# Nanobody design against a bacterial BRO family N-terminal domain

The target is the N-terminal domain of a bacterial BRO family protein.

Target sequence: MAKKEVITYSQQTFENIKHTDENGTEFWYARELQKALEYTEYGKFLPVIKKAIEACRKTGFDEGNHFAHVSEMVNIGSGAERKMDSYKLSRYACYLIVMNGDPRKEVIALGQTYFAVKTRQNEI

Starting nanobody, numbered sequentially along the chain: QVQLVETGGGLVQPGGSLRLSCTASGFTFDVYAMNWVRQAPGKGLEWLSGITGIGGHAYYADSVKGRFTISRDNAKNTLYLQMNSLQPDDTAVYFCAKDRDDGAGEDFSLSYFDYWGQGTQVTVSS

Predicted structure:
């Protein structure tokens, strides 16, 4: 995949699962990010989230503003849904998550490119 | 290998209390919802209570709400059920069950549970 196509693909994937709350604030659901990062089990993804929470705490940021515990309605097939525990994640939380992901996964590298490019652009 | 081992069952008088334990191994305990299910003699399986791994949120069937308390200790990989005000119709085999994910709420199906313990007998009798 060419570099421009990789950035476009990453932007489409992560932008397509972006949500906006009633105040206009962007967020991502952890279970949708899990799927976008190709973790088949939440139990393999959650340690990455825990590392990101720890990194957030060490910088002195309030992790509650970035990693909020929530319940999600998750489609489980055949039109059925279940309520499951999850997180609402800020953009900064998603950045920390992909920086702590398994670098051997191609999709983690795509996510790192997406969030690193967006983060750098927002610093100016 | 996933293993769930229940302990703490026994004979108790009506109005008495018991605390059940379920020791888990072979999986990352703290990321999965855990549940208690019972089977009274000659009856089907009845879901009693569940607790999420991430948030630690507890849910109860109406039949046990107010009398039973579910809890977990993720450092010990152990699930608990505190049972108070026991009555003869609480007599059953009590099973620990692992959710295949971190299911929340009281809208459940037994098909959500991928591993079960062998059960522990609770008998409430005069």
């Amino acid at each position: 995949m060419a570099k421009k196509e990789v950035i476009t693909y990453s932007q489409q994937t992560f932008e397509n699962i972006k949500h906006t709350d009633e105040n206009g604030t962007e967020f991502w659901y952890a279970r949708e990010l899990q799927k976008a990062l190709e973790y088949t089990e939440y139990g393999k993804f959650l340690p990455v989230i825990k590392k990101a929470i720890e990194a957030c705490r060490k910088t002195g940021f309030d992790e509650g503003n970035h990693f909020a515990h929530v319940s999600e309605m998750v489609n489980i097939g055949s039109g059925a849904e279940r309520k499951m525990d999850s997180y609402k994640l800020s953009r900064y939380a998603c950045y920390l998550i992909v920086m702590n992901g398994d670098p051997r996964k191609e999709v983690i590298a795509l996510g790192q490119t997406y969030f690193a490019v967006k983060t750098r652009q927002n610093e100016i | 290998q996933v293993q769930l081992v229940e302990t703490g069952g026994g004979l108790v008088q009506p109005g008495g209390s018991l605390r059940l334990s379920c020791t888990a191994s072979g999986f990352t305990f703290d990321v999965y919802a855990m549940n208690w299910v019972r089977q009274a003699p000659g009856k089907g399986l009845e879901w009693l209570s569940g607790i999420t791994g991430i948030g630690g949120h507890a849910y109860y069937a109406d039949s046990v709400k107010g009398r039973f308390t579910i809890s977990r200790d993720n450092a010990k990989n152990t699930l608990y059920l505190q049972m108070n005000s026991l009555q003869p119709d609480d007599t059953a085999v009590y099973f620990c069950a692992k959710d295949r994910d971190d299911g929340a709420g009281e809208d459940f199906s037994l098909s959500y549970f991928d591993y079960w313990g062998q059960g522990t007998q609770v008998t409430v009798s005069s």

Every structure and outcome here comes from computation, and none has been measured.

## Y112K

With Y112K, predicted binding goes down. In the starting design, which is the first template, Tyr112 in CDR3 lies against the target's Ile76 and Arg82. Lysine gives up the aromatic surface and would bring a positive charge near that arginine. Either could explain the loss, although the candidate cannot be placed reliably on the target. Tyr112 stays.

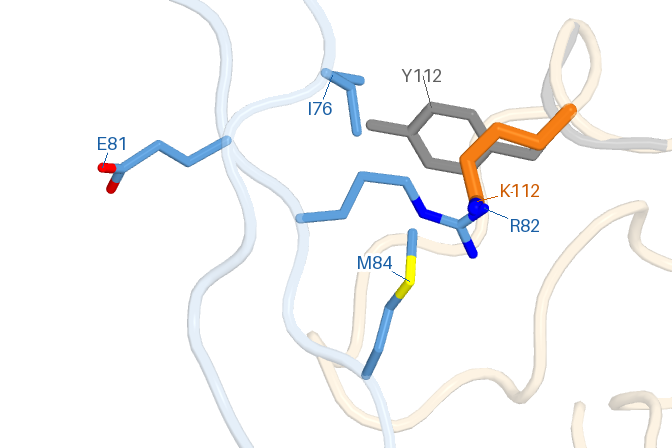
Y112K overlaid on the earlier design's pose, with the old side chain gray, the new one orange, and target Ile76, Glu81, Arg82 and Met84 blue. These views use one predicted model apiece and draw its polar contacts as dashes; some don't hold up in repeat predictions, and the text doesn't count them.

## D102P

Under D102P, interaction with the target is predicted to be strongly favoured. Asp102 in CDR3 makes a main-chain hydrogen bond with target Asp85, but holds two negative charges close together. Pro102 instead rests on target Gly43, and binder Gly103 takes over the backbone pairing. Binder Asp101 gains a salt bridge to target Arg82, while Thr52 and Gly55 in CDR2 lose their hydrogen bonds to target Asp85. Relief of repulsion and a stiffer loop are both plausible causes of the gain. This candidate becomes the template.

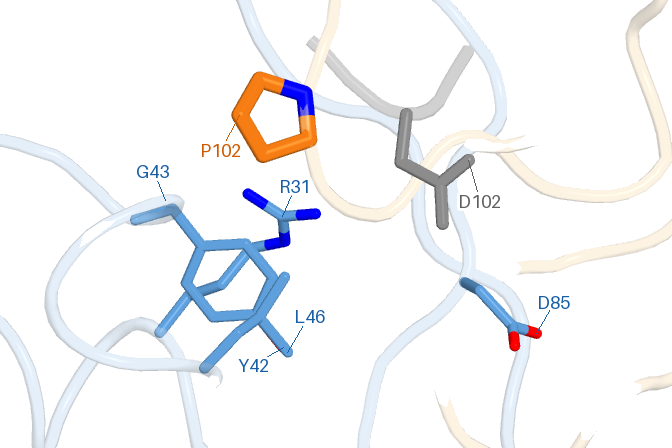
D102P with target Arg31, Tyr42, Gly43, Leu46 and Asp85.

## D99G

D99G gives a much worse binder in the prediction. Asp99 in CDR3 forms a salt bridge with target Arg82, and with glycine there the complex has no dependable arrangement. The mutation both removes a charge and loosens the backbone, so the loss cannot be assigned to the salt bridge alone. The template is unchanged.

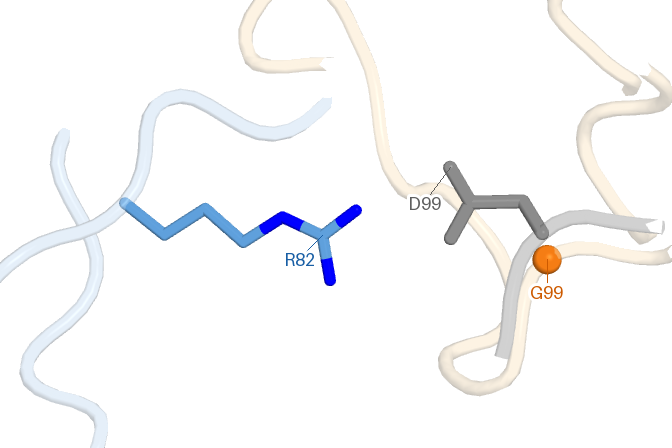
D99G beside target Arg82.

## D99G+P102A

Under D99G+P102A, computed affinity holds about steady. Gly99 makes no lasting contact, and Ala102 only brushes target Tyr42, Gly43 and Leu46. The rest of CDR3 adjusts: Asp101 switches its salt bridge from target Arg82 to Arg31, and the backbone bond to target Asp85 passes from binder Gly103 to Ala104.

Gly99 is thus costly alongside Pro102 but tolerated alongside Ala102, perhaps because the less constrained loop can settle differently. Neither mutation is carried forward.

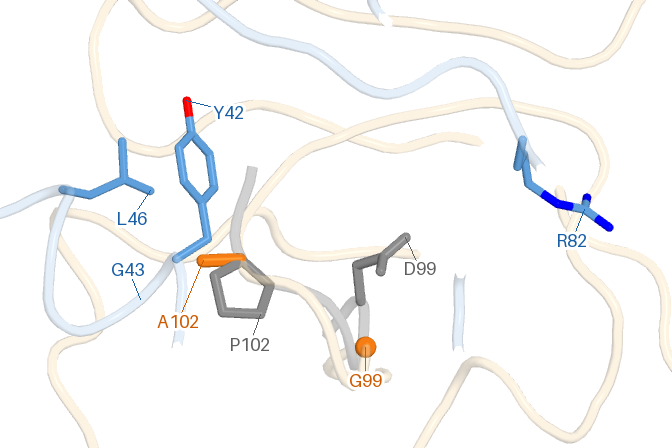
D99G+P102A with target Tyr42, Gly43, Leu46 and Arg82.

## G105R

With G105R, modelled binding goes down. Gly105 in CDR3 skims target Lys83, Met84 and Asp85. Arginine adds a salt bridge to that aspartate, a hydrogen bond to target Ser71 and packing against Met84. Elsewhere, binder His57 loses its contact with target His69, and binder Asp107 loses its own with target Lys83. Making room for the long side chain may cost more than its bonds return, and Gly105 stays.

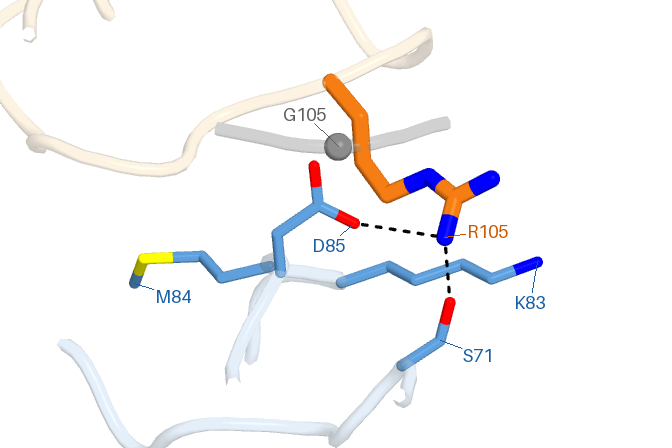
G105R with target Ser71, Lys83, Met84 and Asp85.

## A104R

Under A104R, interaction is predicted to be strongly disfavoured. Ala104 in CDR3 sits lightly against target Arg82, Met84 and Asp85, whereas the arginine candidate finds no reliable placement. The loop probably runs too close to the target strand here to admit a large residue, even with an acidic partner nearby. The mutation is dropped.

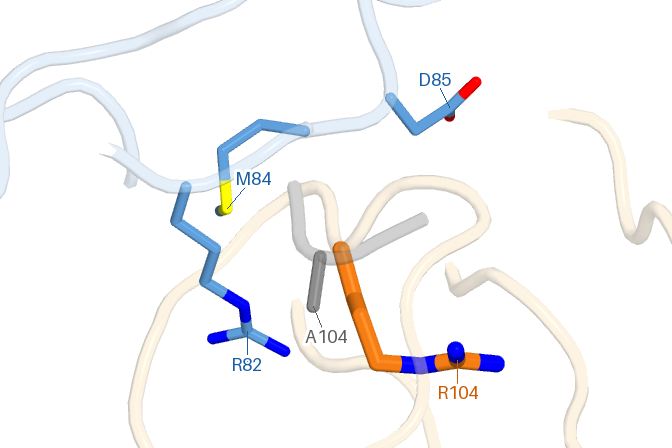
A104R with target Arg82, Met84 and Asp85.

## I54V+F108Y

I54V+F108Y brings essentially no change in predicted binding. Val54 in CDR2 keeps isoleucine's packing against Leu46 and Lys50 on the target helix and adds a backbone hydrogen bond to target Tyr87. In CDR3, Phe108 has no consistent partner and Tyr108 only grazes target Arg82. Binder Tyr59 also gains hydrogen bonds to target His69 and Asp85. The contacts do not explain why these additions yield nothing, and neither mutation is kept.

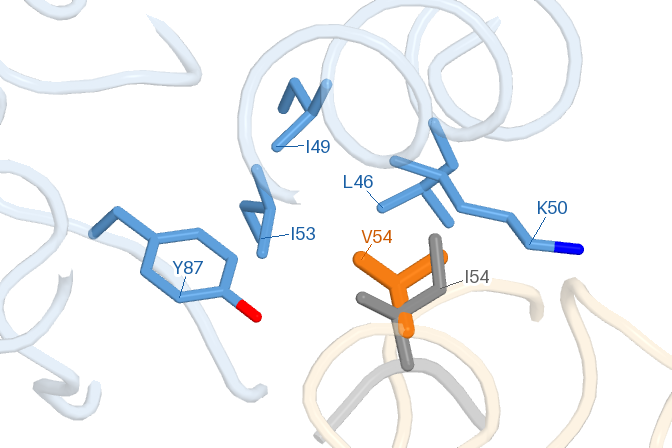
I54V with target Leu46, Ile49, Lys50, Ile53 and Tyr87.

## D101I

Under D101I, expected affinity holds roughly steady. Asp101 in CDR3 pairs with the charge of target Arg82 and lies against Met84. Isoleucine gives up the salt bridge, keeps the methionine contact and reaches target Ile76. This looks like an even exchange of electrostatic attraction for hydrophobic packing. The template retains Asp101.

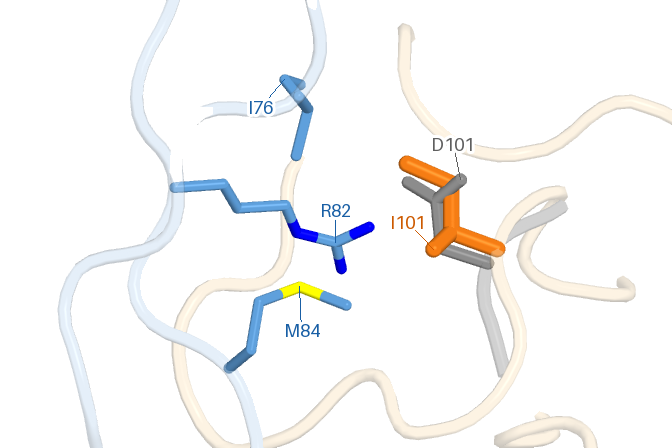
D101I with target Ile76, Arg82 and Met84.

## V31Y

With V31Y, computed binding goes down. Val31 in CDR1 sits against target Leu46 and Pro47, and tyrosine meets the same residues, so the contacts do not account for the decline. A compact side chain may simply fit this helical surface better than a ring. Val31 stays.

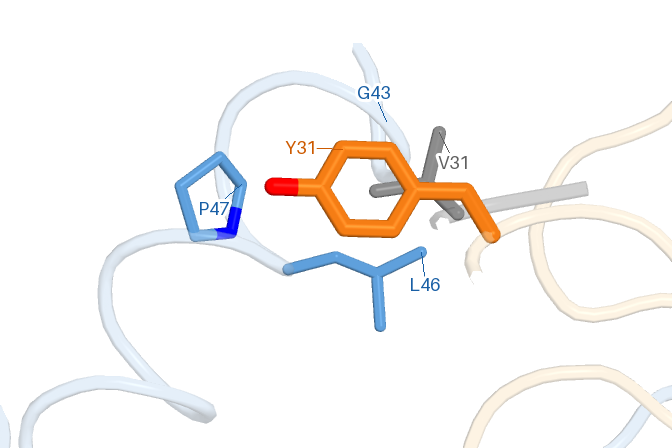
V31Y with target Gly43, Leu46 and Pro47.

## A104G

Under A104G, the modelled interaction is favoured. Where Ala104 makes only glancing contacts, Gly104 forms a backbone-to-backbone hydrogen bond with target Asp85. Binder Glu106 shifts too, losing a salt bridge to target Lys83 while gaining a hydrogen bond to His69 and packing against Met84, though it now approaches the like charge of Asp85.

Removing the methyl group plausibly lets CDR3 lie closer along the target strand, which agrees with the result for arginine at this position. This candidate becomes the template.

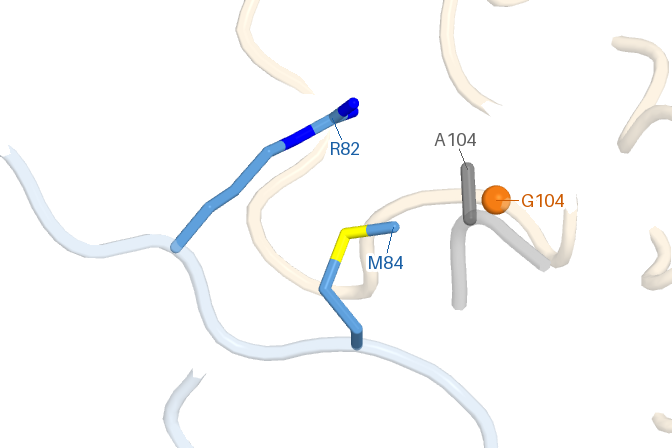
A104G with target Arg82 and Met84.

## H57Y+E106I

H57Y+E106I gives a better binder in the prediction. Tyr57 in CDR2 lies against target His69, as histidine does. In CDR3, Ile106 gives up glutamate's hydrogen bonds to target His69 and Ser71, but keeps the main-chain bond to Lys83 and fits against Ser71, Lys83 and Asp85. Removing a negative charge beside target Asp85 is an attractive explanation, but neither mutation is tested alone, so the credit cannot be divided. Both enter the template.

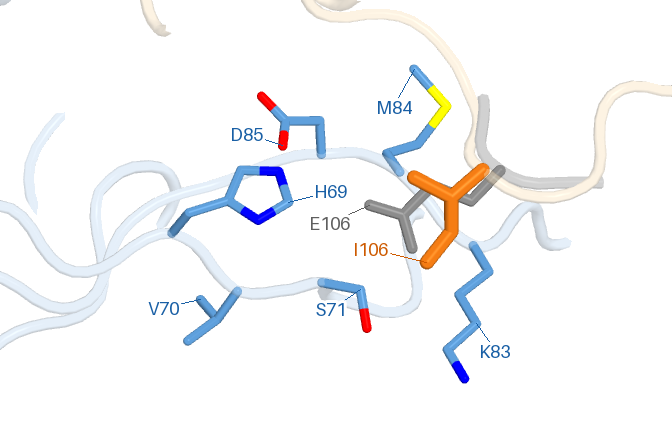
E106I with target His69, Val70, Ser71, Lys83, Met84 and Asp85.

## G105E

Under G105E, predicted affinity falls sharply. Gly105 has only faint contact with target Arg82, Lys83 and Met84, yet replacing it with glutamate leaves the binding geometry uncertain. Repulsion from target Asp85 may contribute. Since arginine also loses ground here, however, the simpler inference is that the position needs glycine's small size or backbone freedom. The mutation is dropped.

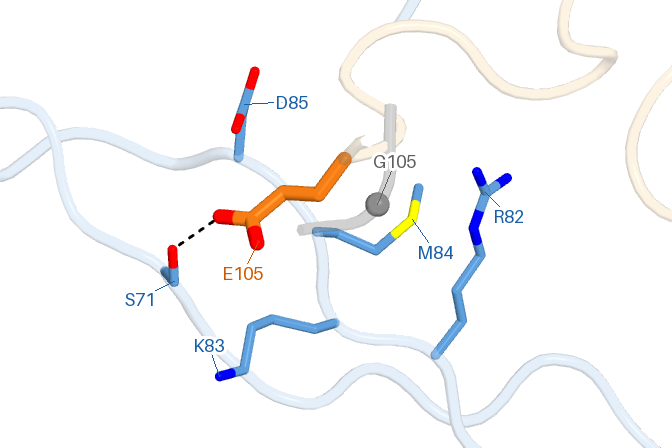
G105E with target Ser71, Arg82, Lys83, Met84 and Asp85.

## T52K

With T52K, expected binding goes down. Thr52 in CDR2 rests against target Asp85, and lysine adds a salt bridge there along with a hydrogen bond to target His69. Farther away, packing is lost between binder Val31 and target Leu46, binder Asp107 and target Arg82, and binder Tyr112 and target Ile76. The longer side chain may nudge the whole nanobody out of position. Thr52 stays.

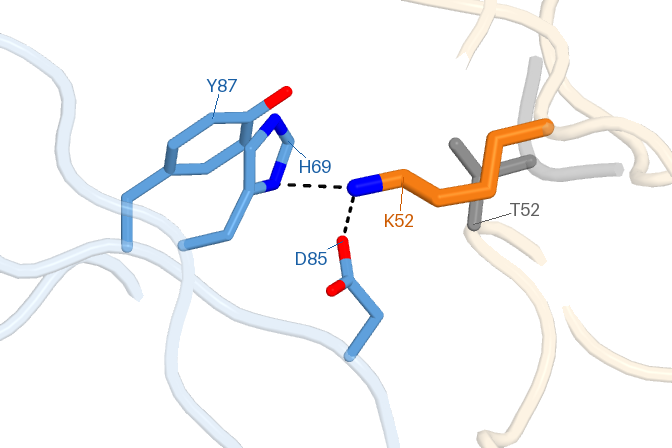
T52K with target His69, Asp85 and Tyr87.

## Y59R+Y112W

Under Y59R+Y112W, the computed interaction is disfavoured. Tyr59 in CDR2 hydrogen-bonds to target His69, while Arg59 finds no stable partner. Trp112 preserves tyrosine's contacts with target Ile76 and Arg82, but binder Asp107 no longer lies against that arginine. The missing hydrogen bond, the larger ring or both could be responsible. Neither mutation is kept.

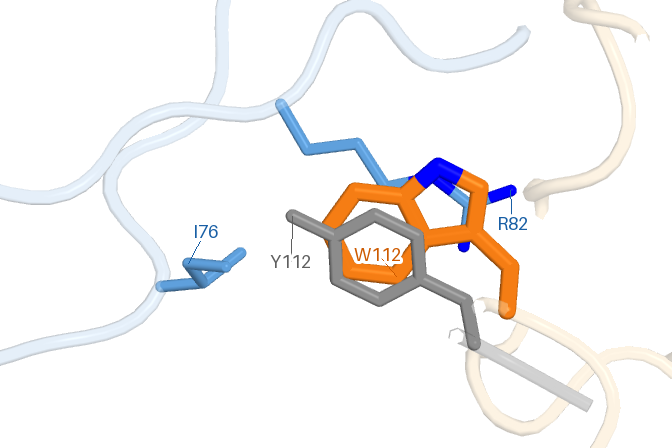
Y112W with target Ile76 and Arg82.

## Y57N+I106D

Y57N+I106D is predicted to make a much worse binder. Asn57 lets go of target His69, and Asp106 loses both isoleucine's packing and its backbone bond to target Lys83 while placing a negative charge near Asp85. Binder Thr52 and Asp107 also lose packing. The result fits a preference for a ring at 57 and an uncharged residue at 106, without showing which matters more. The template is unchanged.

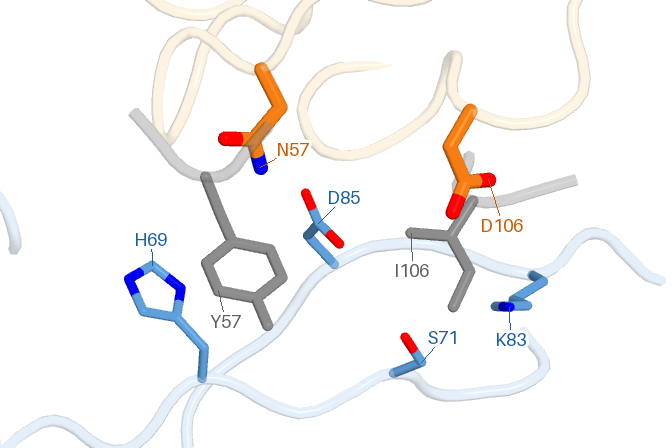
Y57N+I106D with target His69, Ser71, Lys83 and Asp85.

## I54Y+Y57T

Under I54Y+Y57T, modelled affinity goes down. Tyr54 keeps the contact with target Lys50 and gains a backbone hydrogen bond to Tyr87, but loses isoleucine's packing against Leu46. Thr57 scarcely reaches target His69, and binder Val31 comes away from target Leu46 and Pro47. Extra bulk at 54 may lift the binder off the helix, although losing the ring at 57 could matter as much. Both mutations are dropped.

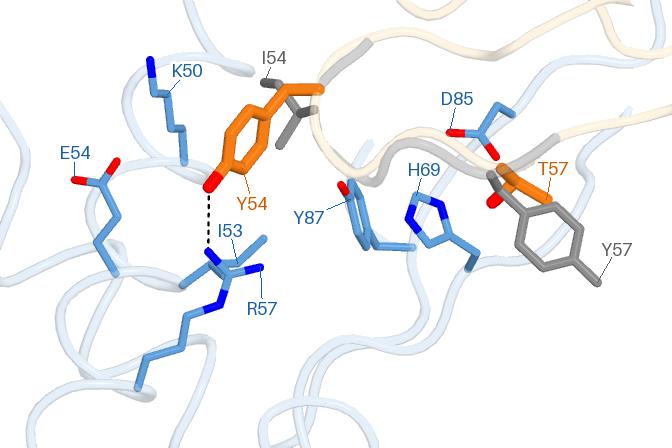
I54Y+Y57T with target Lys50, Ile53, Glu54, Arg57, His69, Asp85 and Tyr87.

## D101F

With D101F, predicted binding stays about where it is. Like isoleucine, phenylalanine trades the salt bridge to target Arg82 for contact with Ile76 while remaining against Met84. This CDR3 position appears to have room for a large side chain without benefiting from one. Asp101 stays.

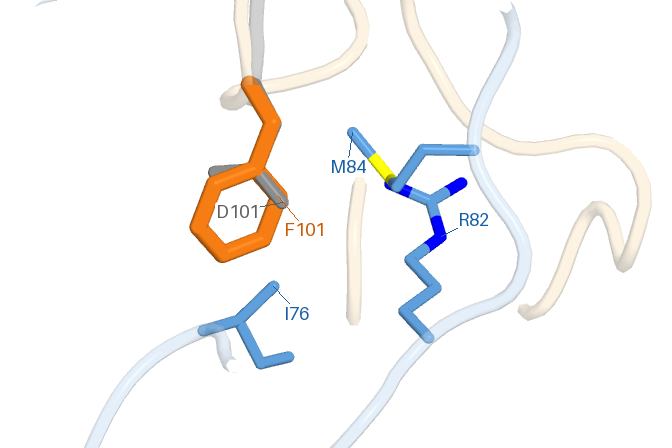
D101F with target Ile76, Arg82 and Met84.

## G104W

Under G104W, interaction is expected to be strongly disfavoured. Trp104 retains the backbone bond to target Asp85 and adds packing there, but binder Thr52 loses its contact with that residue, and binder Asp107 loses its packing against target Arg82. Together with the alanine and arginine results, this suggests that bulk at 104 disturbs the surrounding fit even when the hydrogen bond survives. Gly104 stays.

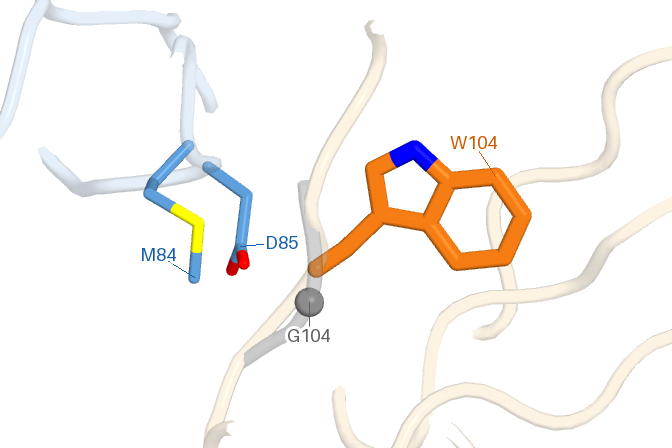
G104W with target Met84 and Asp85.

## H57Y+D102P+A104G+E106I

The best design overall carries these four mutations: QVQLVETGGGLVQPGGSLRLSCTASGFTFDVYAMNWVRQAPGKGLEWLSGITGIGGYAYYADSVKGRFTISRDNAKNTLYLQMNSLQPDDTAVYFCAKDRDPGGGIDFSLSYFDYWGQGTQVTVSS

It is predicted to bind far better than the starting nanobody, with moderate confidence in the modelled interface.

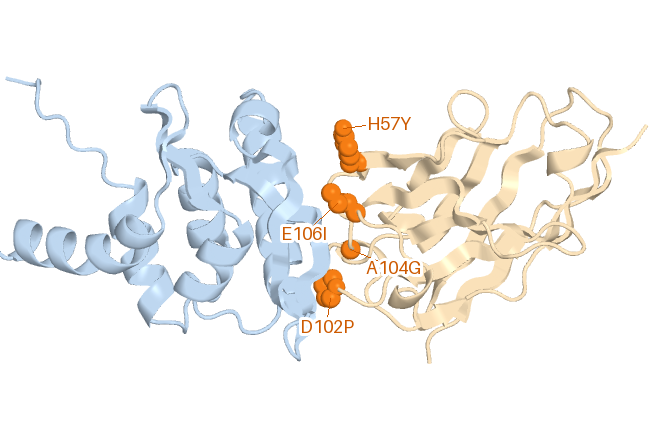
The final complex, with the target pale blue, the binder pale orange and the side chains that differ from the start as orange spheres.

## What the predictions favour against this target

The predictions favour a CDR3 that runs closely along the target strand from Arg82 to Asp85, with backbone hydrogen bonds from binder Gly104 to target Asp85 and from binder Ile106 to target Lys83. Glycine is the preferred residue among those tried at both 104 and 105. Proline in place of aspartate at 102 gives the largest single gain, and isoleucine at 106 is favoured in combination with Tyr57.

Target Arg82 is met by binder Asp99, Asp101 and Asp107, with Tyr112 covering both it and target Ile76. Asp99 is worth keeping while Pro102 is present, whereas position 101 accepts isoleucine or phenylalanine about equally well.

On the target helix, compact hydrophobic residues at binder positions 31 and 54 suit the patch around Leu46, and binder Asp30 pairs with target Lys50, though no mutation tests that pairing. Binder Tyr57 and Tyr59 engage target His69, and the support for both comes from paired mutations.

The predictions discourage acidic residues at binder positions 102, 105 and probably 106, near target Asp85, as well as bulk at 104 or 105, tyrosine at 31 and lysine at 112. They also discourage reaching for Asp85 with a long basic side chain: binder Lys52 and Arg105 each form that salt bridge, yet each candidate loses packing elsewhere and is predicted to bind less well.